# Substitutions in an antibody Fv against Msp_0996

Target, the UPF0179 protein Msp_0996 from Methanobacteriaceae: MITLIGTSLAKKGLVFIFYGGSSKCESCRFNRTCLNLEKGRKYIITNVKKVTHKCPLHKNGRVQTVEVEPATIRTAVETKKAYKGSTIIFRNPTCVCECENHDICYPEGLYNDDKCQIEEIGPELVCKNGRNLTEVILSH

Starting Fv: VH: QVQLVQSGAEVKKPGASVKVSCKASGYTFTRYSIHWVRQAPGQGLEWMGYIYPYSGYAKYNEKFKGKATMTSDTSASTAYMELSSLRSDDTAVYYCARVILLSGIFDYWGQGTTVTVSS VL: DIVMTQSPSTLSASVGDRVTITCKASQSINNRLAWYQQKPGKAPKLLISDATSLESGVPSRFSGSGSGTEFTLTISSLQPDDFATYFCQQNYRYPLTFGQGTKLEIK

This is the structural model for those sequences.
């Protein structure tokens, strides 16, 4: 899909989270193109076009046309469910304890009830709360 | 071509710190973790942990918690490992290595950085 | 932690010999095992992944076998370039762990 991003960020392979626009974007002629992404989702830039436009909201005052795809998400799932190519329903964990695995267990870019496919499986994690977890890469 | 280039050899005194760099090229830096593996003189390989450059998440082998700090700078495509409170038994070659996606298999290695700790 | 134990620690052999190196895991790791070759002063080089899958560019005289807890690296006809230290490594569970190494020396 096509979107506009600040020129300083327009690099192939960059992964970003779309946080939405500002109130100034409501009257902008590029509104539908700039804001065509889903808020809170993670995207990867797959191609950078040479076309740029003025935008006062970005650091260099310009936005650049890019092609993006939904990014894959690195997280942990129950080992029983960790099968490459399978589909899972994402749920935030219920663990509230201090844990070195926090960022892997609470990934950015997913919401509860998201239907995800397991693209890759990694090693099992040590979970201090007794859970059997495996690192995975999810696609949504 | 995937390439990992590490900073040069270091000689340090006990109690000092050292920061080793690992500059990556030839691939999308944010899509792969960079792992650190040490090899003491005449010894085998020991996994230390990894940094995931996109999020800044680091995972450590428990043996190196408090000793090693792993970070990255995505704008420079560079991973870093800092060793603190150096002791003579920290003398080793330190490798950075890229993992095939998530697998825990090291397909590309840096050339190694020798850290020597002596009084 | 999963302990990886290699045997032998040192192996002396002649060019043309068939060489076998064994790696044992302290628990089942399914097929999640890699083999590396390391020459003096150099970084390790990946030879085999998933116990049996030969990495691109690795000579066909190298082969891997095994699953579960016992794994073998075989060099069918030893060449001068093969004198090095060999490591197995499990990628089943964190922390990732290596065998202690097998030094292959010319006889």
């Amino acid at each position: 899909m096509i979107t506009l991003i600040g020129t300083s960020l327009a690099k192939k392979g960059l992964v970003f989270i779309f946080y939405g626009g500002s109130s100034k974007c409501e009257s902008c002629r590029f509104n539908r193109t700039c804001l065509n992404l889903e808020k809170g989702r993670k995207y990867i830039i797959t191609n950078v076009k040479k076309v740029t436009h003025k935008c006062p909201l970005h650091k260099n005052g310009r936005v650049q046309t890019v092609e993006v795809e939904p990014a894959t998400i690195r997280t942990a799932v129950e080992t029983k469910k960790a099968y490459k190519g399978s589909t899972i329903i994402f749920r935030n964990p219920t663990c509230v304890c201090e844990c070195e695995n926090h960022d892997i267990c609470y990934p950015e870019g997913l919401y509860n009830d998201d239907k995800c496919q397991i693209e890759e499986i990694g090693p099992e994690l040590v979970c201090k709360n007794g859970r059997n977890l495996t690192e995975v890469i999810l696609s949504h | 071509q995937v390439q990992l280039v590490q900073s040069g050899a270091e000689v340090k005194k006990p109690g000092a710190s050292v920061k080793v760099s690992c500059k990556a090229s030839g691939y999308t830096f944010t899509r792969y973790s960079i792992h650190w593996v040490r090899q003491a003189p005449g010894q085998g390989l020991e996994w230390m942990g990894y940094i995931y450059p996109y999020s800044g998440y680091a995972k450590y082998n428990e043996k190196f918690k408090g000793k090693a700090t792993m970070t990255s700078d995505t704008s420079a495509s560079t991973a870093y490992m800092e060793l603190s409170s150096l002791r003579s038994d920290d003398t080793a070659v330190y490798y950075c290595a890229r993992v095939i996606l998530l697998s825990g298999i090291f397909d590309y290695w840096g050339q190694g950085t020798t850290v020597t700790v002596s009084s | 932690d999963i302990v990886m134990t290699q045997s032998p620690s040192t192996l002396s052999a002649s060019v043309g010999d068939r060489v076998t190196i064994t790696c044992k895991a302290s628990q089942s790791i399914n097929n999640r095992l890699a083999w590396y070759q390391q020459k003096p002063g150099k970084a390790p080089k990946l030879l085999i992944s998933d116990a049996t899958s030969l990495e691109s560019g690795v000579p066909s005289r190298f082969s891997g076998s095994g699953s579960g807890t016992e794994f073998t690296l075989t060099i069918s006809s030893l060449q001068p370039d093969d004198f090095a230290t060999y490591f197995c490594q499990q990628n089943y569970r964190y922390p990732l762990t290596f065998g202690q190494g097998t030094k292959l020396e010319i006889k």

Every structure and every change in binding described here was computed, and none was measured. Numbering is sequential along each chain rather than by an antibody scheme. Binder residues carry the label VH or VL.

The modelled site lay across target strands bearing Arg74, Glu135 and Ile137, and along the stretch from Glu120 to Leu125. VH Ser33, Tyr50, Tyr52 and Leu102 surrounded target Arg74, while CDR-L3 followed the target loop from Pro123 to Leu125. CDR-H2 also reached target Val15 and the helical Asp103 and Ile104. The starting Fv was the first reference, meaning the best design so far, on which each step was made.

## Step 1: VH position 99

VH valine 99 to glutamate came out behind in the prediction and was dropped. This CDR-H3 valine had no stable contact with the target, and the variant could not be placed reliably, so contacts did not explain the loss.

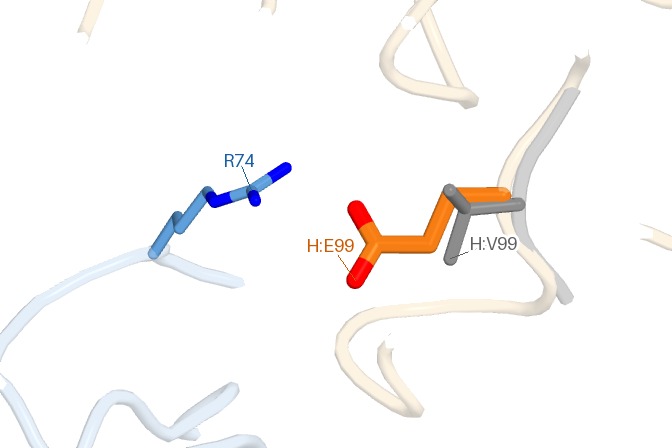
VH valine 99 to glutamate, overlaid on the reference pose, with the old side chain in gray, the new one in orange and target Arg74 in blue. Each close-up shows one of several predicted models, with close polar atoms joined by dashes; a bond that most other predictions lack is treated as absent in the text.

## Step 2: VL position 94

With VL tyrosine 94 to valine, the design fell far behind the reference. The CDR-L3 tyrosine had rested against target Pro123, Leu125 and Glu135, hydrogen bonding to Glu135 and pairing its backbone with that of Glu124. No dependable binding mode emerged for the variant. Valine probably lacked the reach to cover this patch, and it has no hydroxyl to offer a carboxylate.

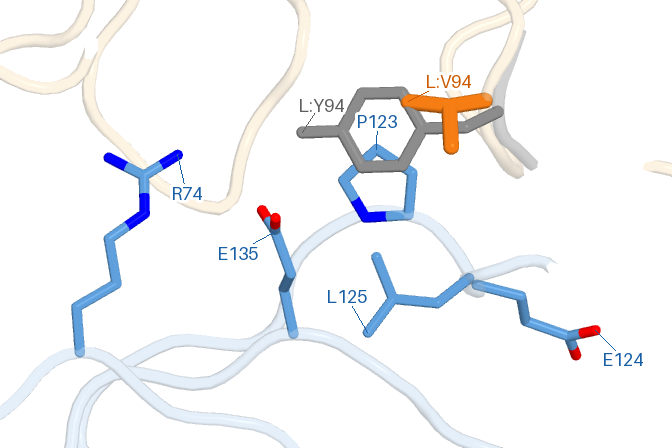
VL tyrosine 94 to valine, overlaid on the reference pose beside target Pro123, Glu124, Leu125 and Glu135.

## Step 3: VL position 96

The prediction put VL leucine 96 to serine far behind. The leucine, also in CDR-L3, had lain against target Pro123, and without it the position of the Fv became uncertain. A small polar side chain was presumably a poor partner for the nonpolar proline ring. The leucine stayed.

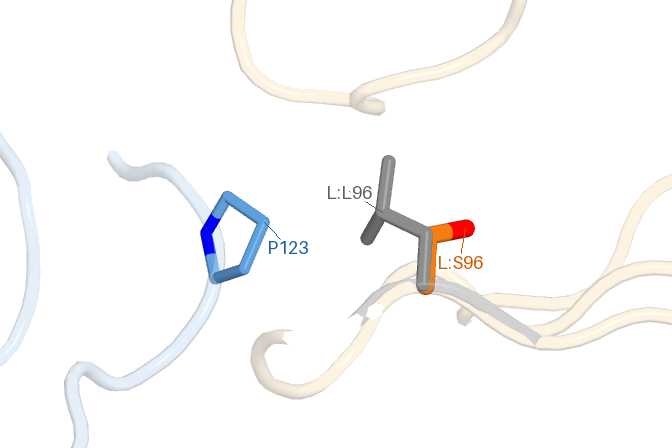
VL leucine 96 to serine, superimposed on the reference pose with target Pro123.

## Step 4: VH positions 50 and 57, VL position 32

VH tyrosine 50 to aspartate, VH tyrosine 57 to arginine and VL arginine 32 to lysine together came out about level, leaving the reference unchanged.

In CDR-H2, VH Asp50 lost the tyrosine's packing against target Arg74 and its hydrogen bond to Glu135. VH Arg57 still met target Asp103 but gave up Ile104 and a hydrogen bond to the Glu100 backbone. In CDR-L1, VL Arg32 had only grazed target Ile121 to Pro123, and lysine made no lasting contact. Meanwhile, VH Lys59 gained a salt bridge to target Glu135. That may have offset the losses, although the individual effects could not be separated.

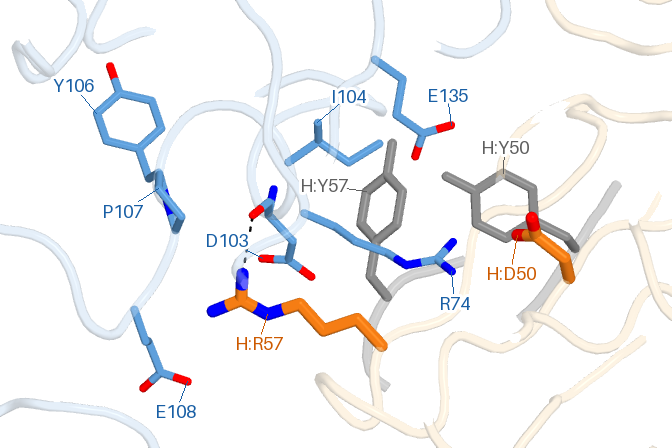
VH tyrosine 50 to aspartate and tyrosine 57 to arginine, with target residues including Arg74, Asp103, Ile104 and Glu135.

## Step 5: VH position 33

VH serine 33 to arginine finished far behind and was discarded. The CDR-H1 serine had hydrogen bonded to target Arg74, whereas the variant gave no convincing complex. A long, positive side chain next to that arginine probably brought both crowding and repulsion.

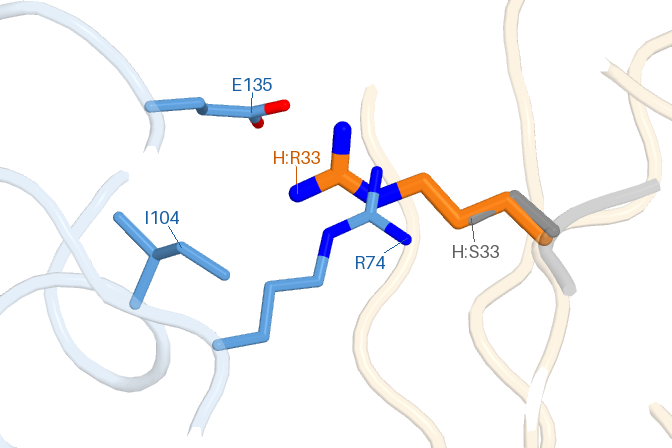
VH serine 33 to arginine, overlaid on the reference pose with target Arg74, Ile104 and Glu135.

## Step 6: VH position 33

VH serine 33 to aspartate came out ahead in the prediction and became the reference. The hydrogen bond to target Arg74 was replaced by a salt bridge. Aspartate is short and negatively charged, so this result and the previous one suggested that the position suited a compact side chain able to complement the target's guanidinium group.

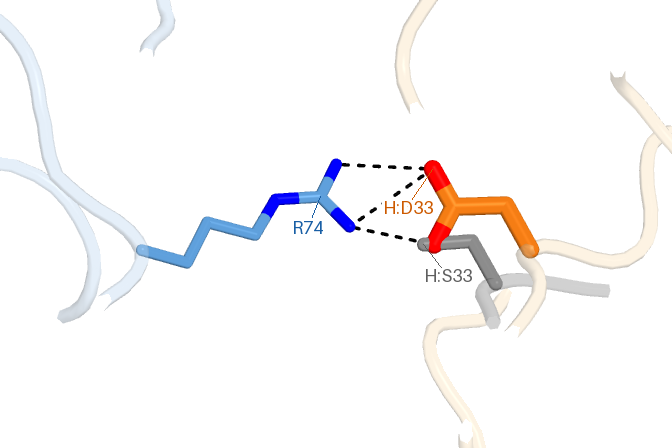
VH serine 33 to aspartate, shown with target Arg74.

## Step 7: VH position 54, VL positions 91 and 93

Combining VH tyrosine 54 to tryptophan, VL asparagine 91 to methionine and VL arginine 93 to asparagine left the design behind the new reference, and none was kept.

In CDR-H2, VH Trp54 retained the contact with target Val15 and added Ala71 and Thr72. In CDR-L3, VL Met91 merely brushed target Pro123, as asparagine had. VL Asn93 stayed against target Glu124 but lost the salt bridge that arginine made in this reference. The missing charge was a plausible cause, though this step did not isolate it.

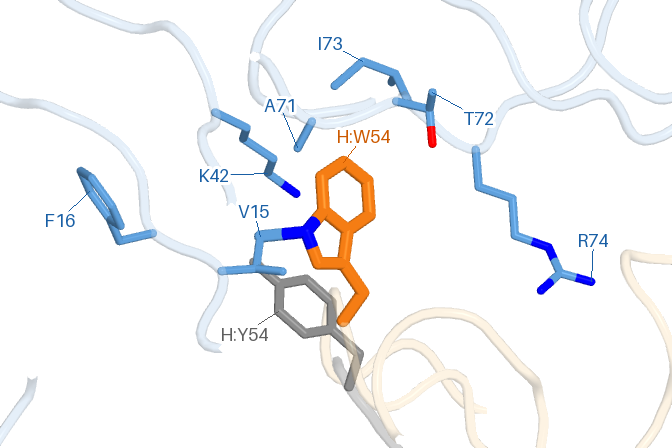
VH tyrosine 54 to tryptophan, with target residues including Val15, Ala71 and Thr72.

## Step 8: VL position 93

On its own, VL arginine 93 to threonine came out behind. Threonine hydrogen bonded to the backbone of target Glu124, in place of arginine's packing and salt bridge with that residue. Both designs with a neutral residue here had now trailed, which pointed to a benefit from positive charge. The arginine was retained.

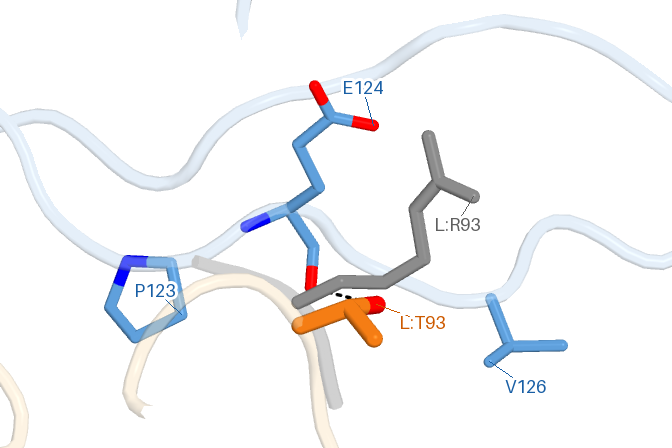
VL arginine 93 to threonine, beside target Pro123, Glu124 and Val126.

## Step 9: VH position 54

VH tyrosine 54 to leucine roughly tied with the reference and was not adopted. Either side chain sat against target Val15. A nonpolar surface seemed sufficient for this contact, with no clear need for an aromatic ring.

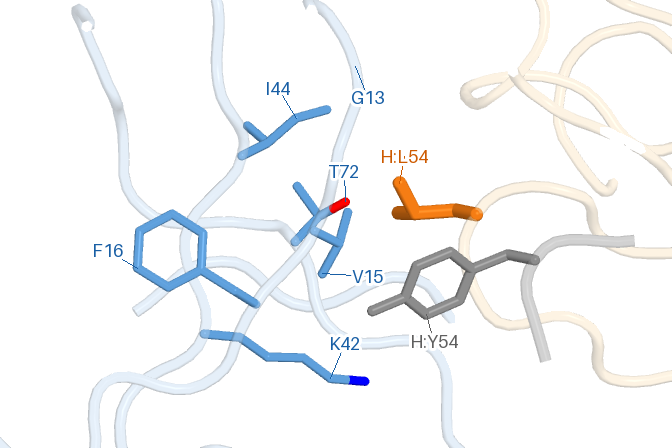
VH tyrosine 54 to leucine, with target residues including Val15, Lys42, Ile44 and Thr72.

## Step 10: VL position 94

Changing VL tyrosine 94 to histidine put the design far behind in the prediction. The variant's placement was too uncertain to show what survived of the tyrosine's contacts with target Pro123, Glu124, Leu125 and Glu135. Histidine is aromatic and can hydrogen bond, but like valine it was probably too short to cover the loop and also reach Glu135. Tyrosine remained.

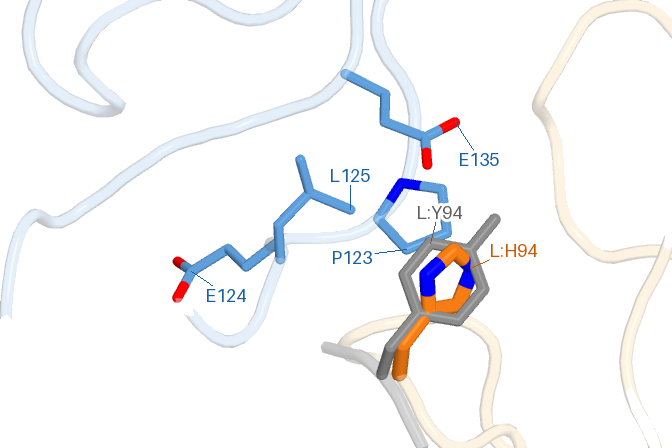
VL tyrosine 94 to histidine, among target Pro123, Glu124, Leu125 and Glu135.

## Step 11: VH position 102

VH leucine 102 to glutamine landed far behind and was set aside. This CDR-H3 leucine had nestled among target Arg74, Ile121, Gly122, Val136 and Ile137, and the variant had no well-defined pose. Glutamine is similar in size, so the likely cost was placing a polar amide against a largely nonpolar surface.

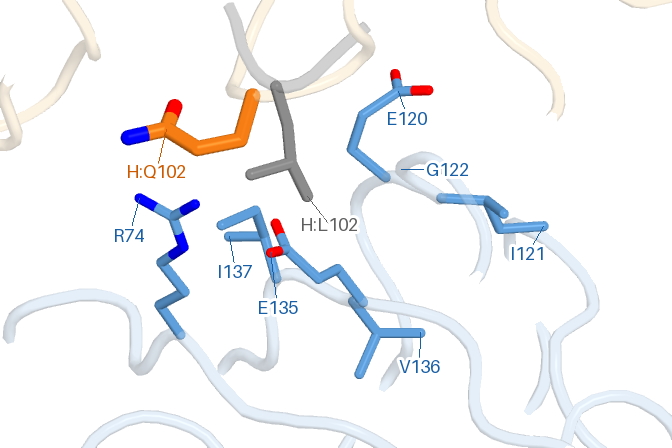
VH leucine 102 to glutamine, with target residues including Arg74, Ile121, Gly122, Val136 and Ile137.

## Step 12: VL position 92

VL tyrosine 92 to lysine moved ahead in the prediction and was carried forward. This CDR-L3 position kept its backbone hydrogen bond with target Glu124, while a salt bridge replaced the tyrosine's packing and other hydrogen bond to that residue. As at VH position 33, a charged target side chain appeared to prefer an opposite charge to a neutral hydroxyl.

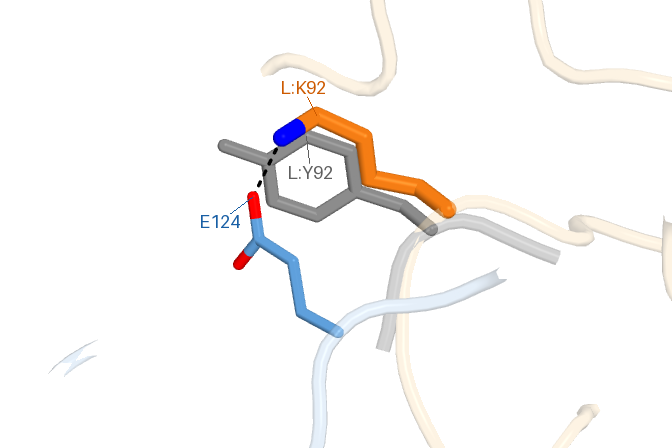
VL tyrosine 92 to lysine, shown with target Glu124.

## Step 13: VH positions 32 and 55, VL position 52

Together, VH tyrosine 32 to histidine, VH serine 55 to aspartate and VL threonine 52 to serine came out ahead, and all three entered the reference.

Neither VH position 32 in CDR-H1 nor VL position 52 in CDR-L2 held a stable target contact before or after. In CDR-H2, VH Asp55 just reached target Lys42, where serine had had no steady partner. Elsewhere, VH Tyr54 gained a hydrogen bond to target Thr72, and VL Lys92 settled against target Glu124. Charge attraction or a small shift in pose may have helped, but no single substitution could be credited.

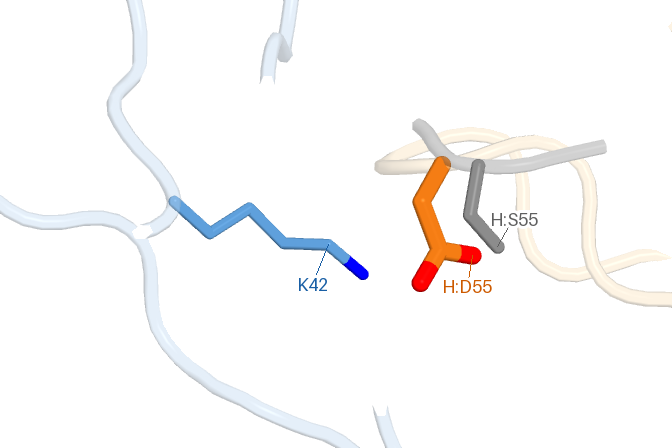
VH serine 55 to aspartate near target Lys42, with the earlier binder overlaid on the new pose.

## Step 14: VH position 102, VL positions 92 and 94

The combination of VH leucine 102 to tyrosine, VL lysine 92 to methionine and VL tyrosine 94 to methionine fell far behind, and the reference stood. No reliable complex was obtained. VH Tyr102 may have been too bulky for the leucine's place by target Ile121 and Ile137. The methionines also removed the charge that paired with target Glu124 and the hydroxyl available to Glu135. Any of these could have contributed.

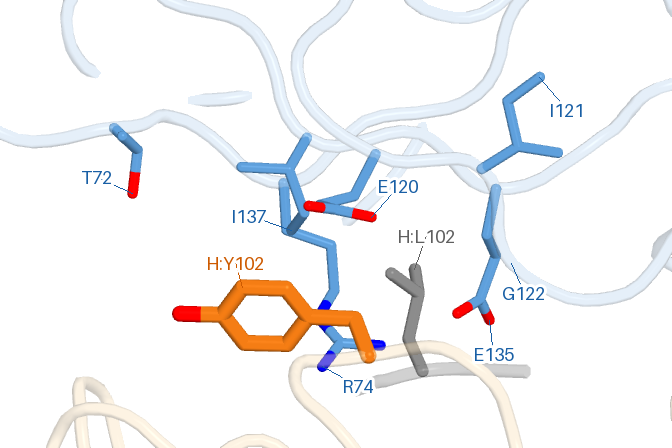
VH leucine 102 to tyrosine, with target residues including Arg74, Glu120, Ile121, Gly122 and Ile137.

## The resulting design

The best design was the one from step 13: VH: QVQLVQSGAEVKKPGASVKVSCKASGYTFTRHDIHWVRQAPGQGLEWMGYIYPYDGYAKYNEKFKGKATMTSDTSASTAYMELSSLRSDDTAVYYCARVILLSGIFDYWGQGTTVTVSS VL: DIVMTQSPSTLSASVGDRVTITCKASQSINNRLAWYQQKPGKAPKLLISDASSLESGVPSRFSGSGSGTEFTLTISSLQPDDFATYFCQQNKRYPLTFGQGTKLEIK

It carried VH His32, Asp33 and Asp55 with VL Ser52 and Lys92. It came out far ahead of the starting Fv in the prediction, with moderate confidence in the modelled interface.

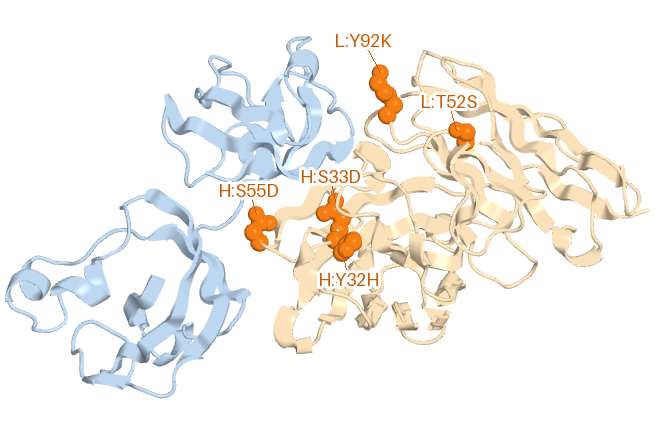
The whole final complex, with the target in pale blue, the binder in pale orange and side chains that differ from the start as orange spheres.

## What the predictions favored

The predictions favored opposite charges at target Arg74 and Glu124: a short acidic residue at VH position 33, and basic residues at VL positions 92 and 93. The case for charge at VL position 93 was less firm, since its salt bridge was absent from the final model.

Close packing appeared to carry the rest of the interface. The preferred residues were leucine at VH position 102 against target Ile121, Val136 and Ile137, leucine at VL position 96 against target Pro123, and tyrosine at VL position 94 spanning the target loop and Glu135. VH position 54 was more tolerant, accepting tyrosine or leucine against target Val15.

The predictions argued against arginine at VH position 33, glutamate at VH position 99, polar replacements for either packing leucine, and shorter side chains in place of VL Tyr94.